Side-chain changes in a minibinder for a bacterial DinB-like protein

The target is a bacterial DinB-like domain-containing protein.

Target sequence: MATPTPKEQFLDAYQREHATTMRVLRAYPPDQLDLRPHPASKTARELAWVFVLERGLGTKVYHNEFAGGVPSGKPPQPPESWDALLGALEKAHKDLGDLVRSTPDAKLSEKVKFMTGPKTLGDWSRMAFLWFMLHDEIHHRGQFSVYLRIAGGKVPSIYGPSADEPWL

Starting binder: SLSLEEVAESASDEQLEQAMSLLRNFFGDDVDEEDVLRFIKLVRENGADSMADIAIVLLQHSDEIIPRR

Computed backbone of the complex, before any changes:
Amino acid sequence: MATPTPKEQFLDAYQREHATTMRVLRAYPPDQLDLRPHPASKTARELAWVFVLERGLGTKVYHNEFAGGVPSGKPPQPPESWDALLGALEKAHKDLGDLVRSTPDAKLSEKVKFMTGPKTLGDWSRMAFLWFMLHDEIHHRGQFSVYLRIAGGKVPSIYGPSADEPWL
Amino acid sequence: SLSLEEVAESASDEQLEQAMSLLRNFFGDDVDEEDVLRFIKLVRENGADSMADIAIVLLQHSDEIIPRR
């Protein structure tokens, strides 16, 4: 195809951003997972686990599970091992990607319920929600890069040079 | 951790109204002010920084927010 479809554009970004997120996470020192830089902040382990939980959330929203209130079933707790956490992320990433890939374009334009503001539950197309989730991943990854530097790690190039991987 | 009294002292009227509206959307009209304070407490303690984070708090802690359900 000369021009990618909206699904193809999303899946391309979804995979490229995942590769970047994994580079950032793999650089994190596994003995610093309990680092909490501020009382109002998550620990590094908790923040990294959000990447997994967001894929689960994406699947629930895709199936319109919030239309009836809060879905049943608690999300899993993070595993103790950093390698197991990263493995869980790879699996969650693949599973959501497969769901999107198998979804006809017409279904991605259909609406599902989720929060639309501080007081409201409203309509999202599935495609709009998938982009929201990807943007939220990027948001949390930016937070995590600060943890990485505080923990004594090196922040890789993300969308350009970093202090730890400079161009100049 | 935060006490419910600390949350009640620091939460603005707007924050209380917003939390009440969200909880009613998810759990119906049987939501009281203590439920609202527990929700705000958990959002803050979990470092929620997006709507996705709020939804995760609801998924993880709904039985804590409204224990009588």

All structures here are computed, and each effect comes from comparing those predictions rather than from measurement.

Trial 1. Flag on M51→F with D63→T: a large predicted affinity loss against the reference, our best design so far. In binder helix 4, M51 packs against target M115, T116 and F132, while D63 forms a salt bridge with target K74. The rigid phenylalanine trades F132 for G117, threonine makes no steady contact, and binder L22 loses target P118 and K119. Either change could be responsible, and we keep neither.

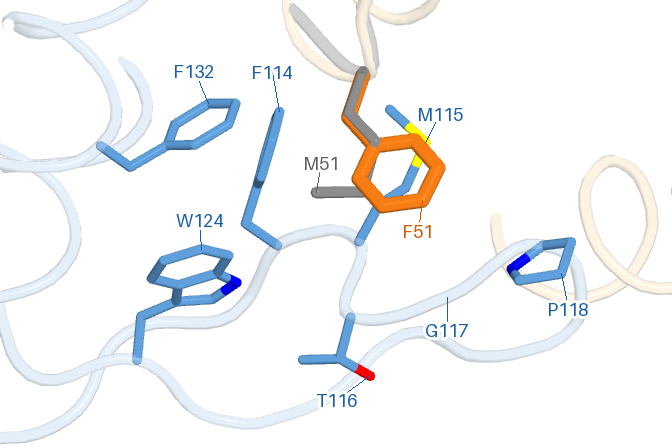
M51→F near target M115, T116, G117 and F132, with the old side chain gray, the new one orange and target residues blue. Throughout, dashed lines are the polar contacts of just the one model drawn; only those that persist from model to model count as bonds in the text.

Trial 2. So, the D49→E variant versus the reference: they are predicted to bind about equally. This binder loop residue hydrogen-bonds to target Q143 and, through its backbone, to H139. Glutamate keeps the charge and both bonds, so the extra length seems tolerated. We stay with D49.

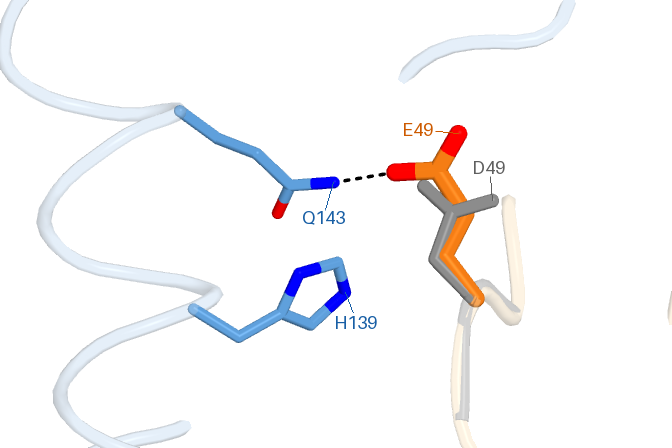
D49→E beside target H139 and Q143.

Trial 3. L58→E in the binder is expected to lower affinity sharply. The leucine, in helix 4, rests against target V70, and with glutamate the model finds no reliable arrangement of the complex. A charge is plausibly costly beside that nonpolar side chain. L58 stays.

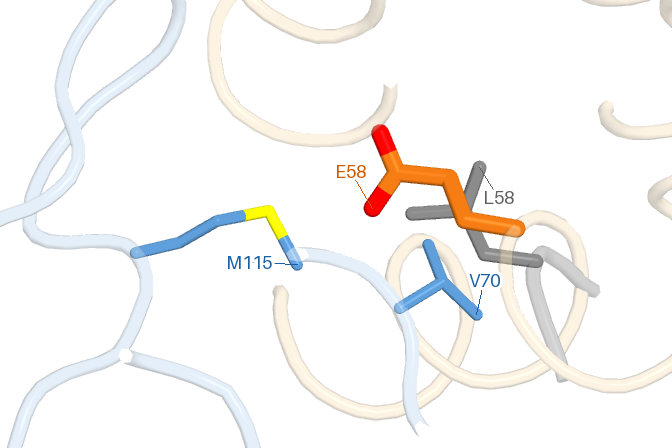
L58→E overlaid on the reference pose, with target V70 and M115.

Trial 4. The outcome of M51→F with D53→Y for target engagement is a large predicted loss. Binder D53, in helix 4, forms a salt bridge with target K42 and a hydrogen bond with H140, although it sits near the acidic E54 and D136. Tyrosine removes the charge and adds bulk, as phenylalanine adds a ring at 51. The variant's placement is too uncertain to read contacts from, and we cannot divide the blame. Both changes are dropped.

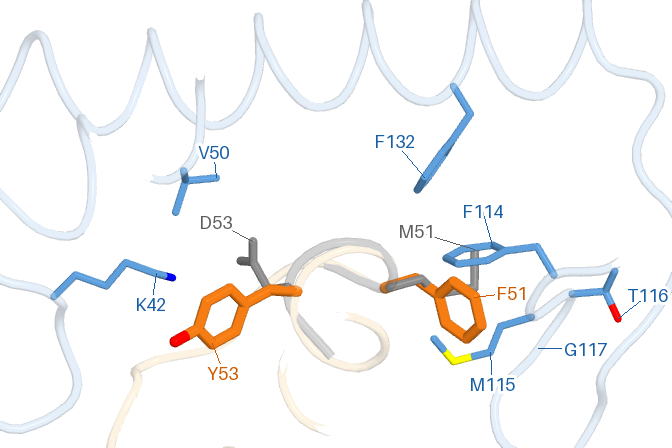
M51→F and D53→Y overlaid on the reference pose, with target K42, V50, M115 and F132.

Trial 5. The N25→Q variant's engagement with the target likely intensifies, according to the prediction. In binder helix 2, N25 hydrogen-bonds to the backbone of target K119 and packs against L121. Glutamine keeps both contacts and also bonds to the L121 backbone, presumably thanks to its longer reach. Binder S21 gains a bond to the K119 backbone, while E17 stops packing against that lysine. This variant becomes the reference.

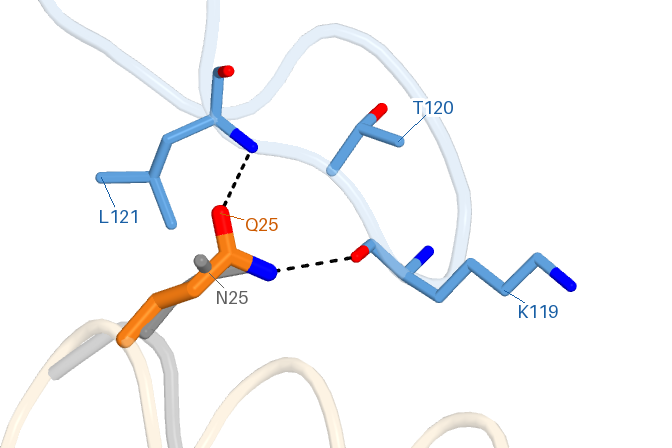
N25→Q alongside target K119, T120 and L121.

Trial 6. Flag on F27→I with Q60→N: a predicted affinity loss. F27, in binder helix 2, leans on target V70, which the smaller isoleucine only grazes. In helix 4, asparagine touches target P75 just as Q60 does. The contacts point toward position 27, but the pairing leaves that unproven. Neither change is retained.

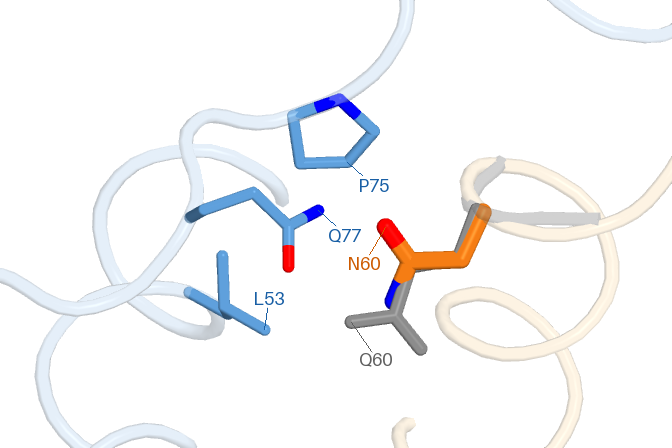
Q60→N with target L53, P75 and Q77.

Trial 7. So, the S50→T variant versus the reference: the variant is predicted to bind more weakly. Threonine preserves this binder loop position's hydrogen bond to target D136 and adds packing there, and binder F26 picks up target G69. However, neighboring D49 loses its backbone bond to target H139. The extra methyl group may nudge the loop out of place, so we keep serine.

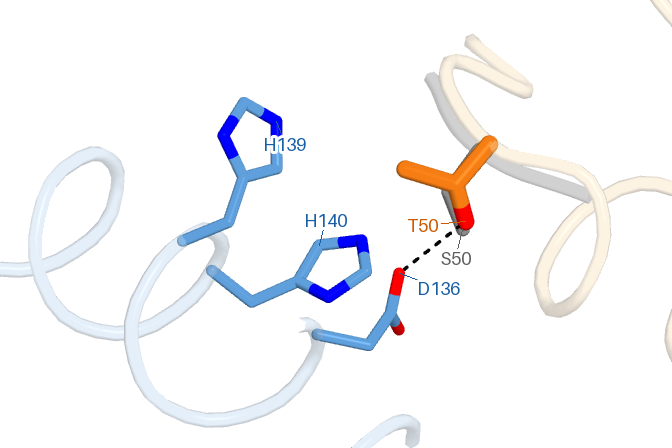
S50→T beside target D136, H139 and H140.

Trial 8. I54→V in the binder is expected to leave affinity essentially intact. Both branched, nonpolar side chains pack against target M115 from helix 4, so the carbon that valine lacks appears dispensable. The reference keeps I54.

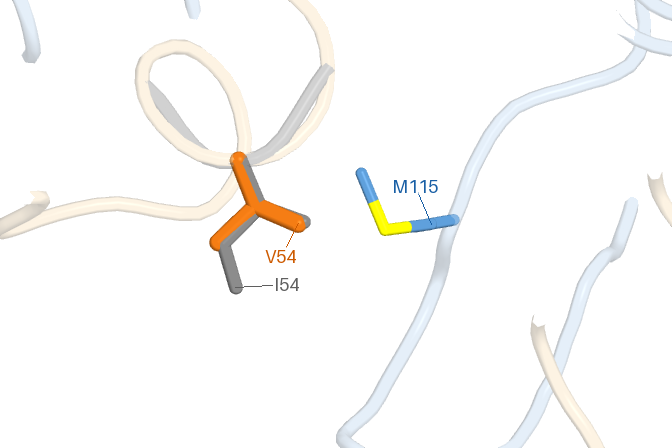
I54→V next to target M115.

Trial 9. The outcome of E17→I with S21→A for target engagement is a predicted loss. Both helix 2 residues hold target K119: E17 through a salt bridge, S21 through packing and a hydrogen bond to its backbone. Isoleucine finds no lasting contact, and alanine hardly reaches the lysine. Binder L22 also loses target P118 and K119, although F26 gains G69. A looser hold on that target loop is a reasonable explanation, and we discard the pair.

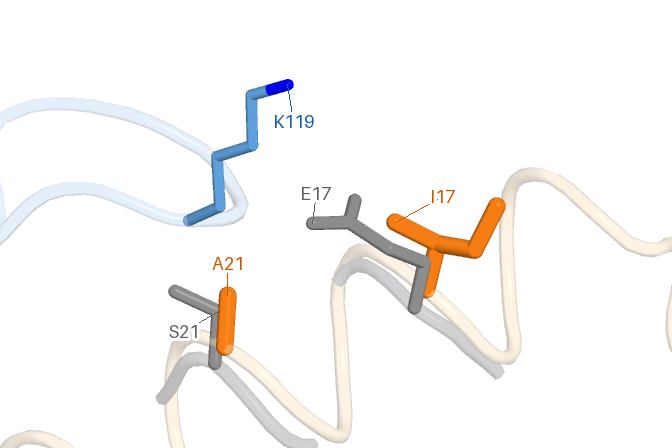
E17→I and S21→A around target K119.

Trial 10. The L22→I and L58→V variant's engagement likely fades, the model suggests. In binder helix 2, isoleucine keeps leucine's contacts with target M115 and P118 but loses K119. Binder S21 and Q25 give up their bonds to the target backbone at K119, and Q25 its bond at L121, both turning to P118. Meanwhile V58 packs against target V70, which L58 only brushes in this reference. The rearranged bonds may outweigh that contact, though neither change is tested alone. Both leucines stay.

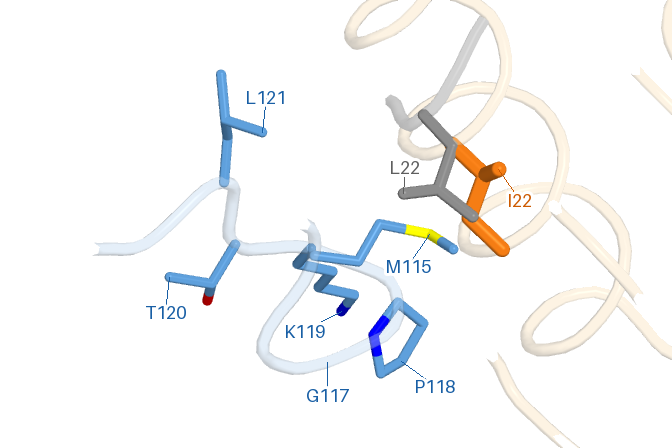
L22→I near target M115, P118, K119 and L121.

Trial 11. Flag on D53→R: a large predicted affinity loss. With target E54 and D136 nearby, a positive charge might look attractive, yet the model cannot place this variant with confidence. Arginine is much longer than aspartate and would face target K42 with a like charge. Together with the tyrosine variant, this suggests that the small acid's links to K42 and H140 matter more than the nearby repulsion. D53 remains.

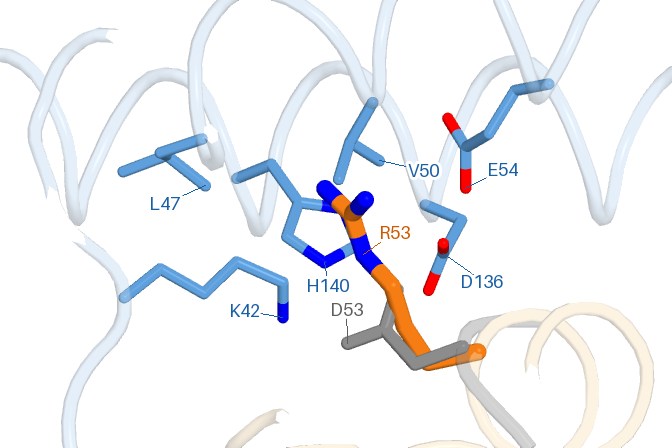
D53→R overlaid on the reference pose, with target K42, E54, D136 and H140.

Trial 12. So, the F26→L variant versus the reference: the variant is predicted to bind more tightly. From binder helix 2, F26 packs against target F66, V70, M115 and L121, and shares a backbone hydrogen bond with V70. Leucine touches only G69, V70 and L121. Binder A52 gains target E54, but E17 loses its salt bridge and L22 its contact with target P118. The contacts do not readily explain the gain; perhaps the smaller residue lets the binder settle better. We carry L26 forward.

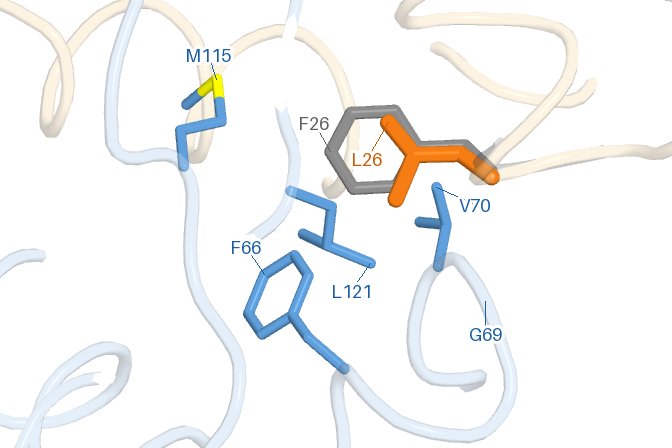
F26→L among target F66, G69, V70, M115 and L121.

Trial 13. M51→A with A52→S in the binder is expected to lower affinity greatly. In the reference, both helix 4 residues pack against target F132, and in the variant neither does. A51 touches target F114 and M115 but loses T116, S52 keeps only E54, and binder S21 stops packing against target K119. Removing nonpolar surface beside an aromatic ring probably costs packing, though we cannot separate the changes. We keep neither.

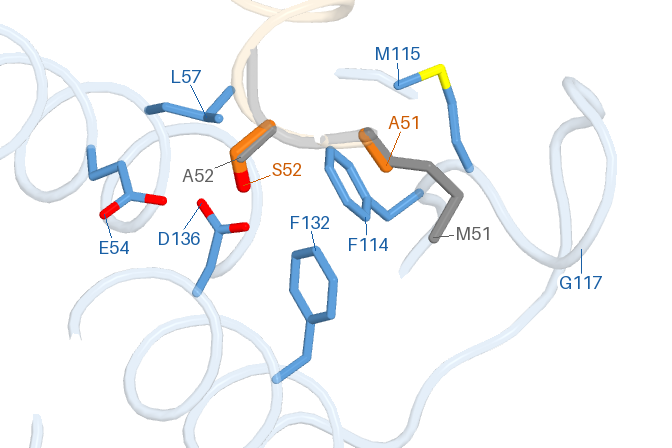
M51→A and A52→S near target E54, F114, M115 and F132.

Trial 14. The outcome of Q18→M for target engagement is predicted to be about neutral. Glutamine and methionine are similar in length, and both lie against target P118 and K119 from binder helix 2. The amide seems unnecessary for this contact, and the reference stands.

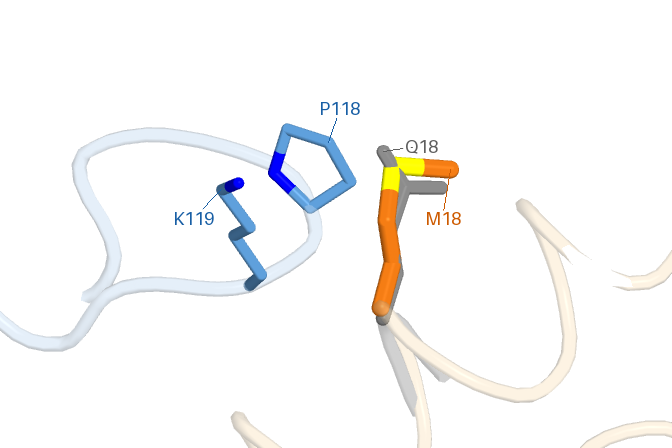
Q18→M beside target P118 and K119.

Trial 15. The Q18→D and A52→I variant's engagement likely intensifies in the model. D18 keeps the packing against target P118 and K119, with no salt bridge evident. Where binder A52 reaches only target E54 and F132, isoleucine also reaches L57, F129 and D136. Filling that partly hydrophobic space is the more apparent explanation, but a contribution from D18 cannot be excluded. Both changes enter the reference.

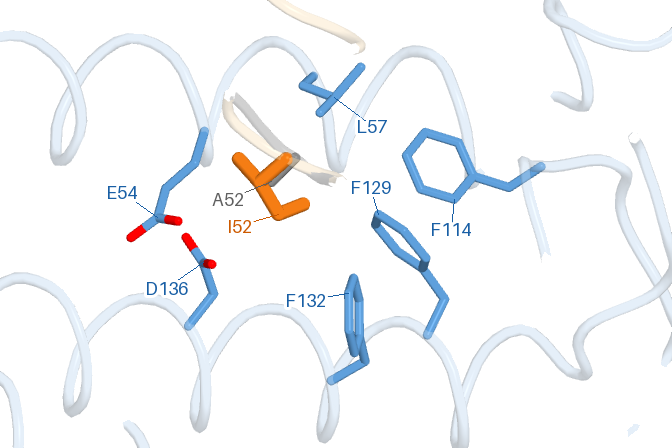
A52→I among target E54, L57, F129, F132 and D136.

Trial 16. Flag on Q60→M: little or no predicted effect on affinity. In binder helix 4, methionine packs against target P75 as glutamine does, and as asparagine does in trial 6. This contact seems not to need a polar tip. We keep Q60.

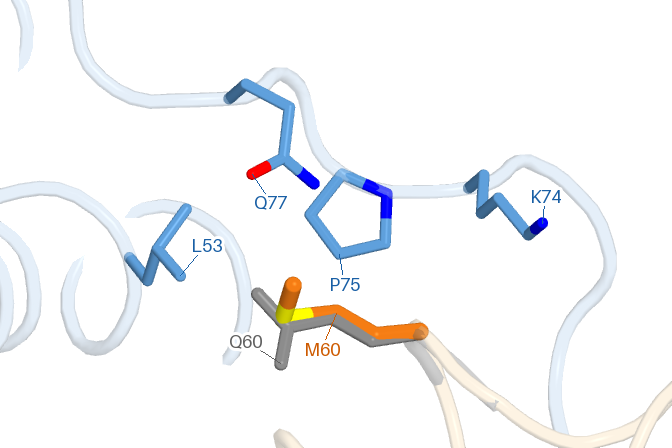
Q60→M with target L53, K74, P75 and Q77.

The best design overall comes from trial 15 and carries Q18→D, N25→Q, F26→L and A52→I. Its modelled interface is confident, and it is predicted to bind far better than the starting binder.

Final binder: SLSLEEVAESASDEQLEDAMSLLRQLFGDDVDEEDVLRFIKLVRENGADSMIDIAIVLLQHSDEIIPRR

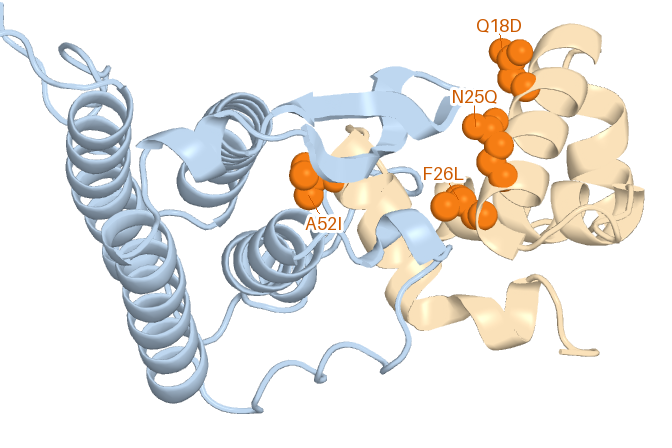
The final complex, with the target pale blue, the binder pale orange and the changed side chains as orange spheres.

So what does this target want? The predictions favor a largely nonpolar face on binder helix 4, with M51 against target M115 and F132, and I52, adopted together with D18, reaching L57, F129 and F132. Binder A55, I56 and L59 extend that face, though they are untested. Around target V70, the favored binder residues are leucine at 26 and 58 and, less certainly, phenylalanine at 27.

The favored polar contacts depend on reach and charge. Binder Q25 and S21 bond to the target backbone around K119, with L22 packed alongside. Position 49 takes either acid beside target H139 and Q143, position 50 prefers serine against D136, and aspartate at 53 pairs with K42 and H140. Binder D63 keeps its salt bridge to target K74, although its contribution is never isolated. Positions 18, 54 and 60 tolerate some variation.

The predictions argue against arginine at 53, glutamate at 58 and threonine at 50. With less certainty, because the changes come in pairs, they also discourage aromatic rings at 51 or 53, alanine at 51 with serine at 52, and changes that disturb the hydrogen bonds to target K119.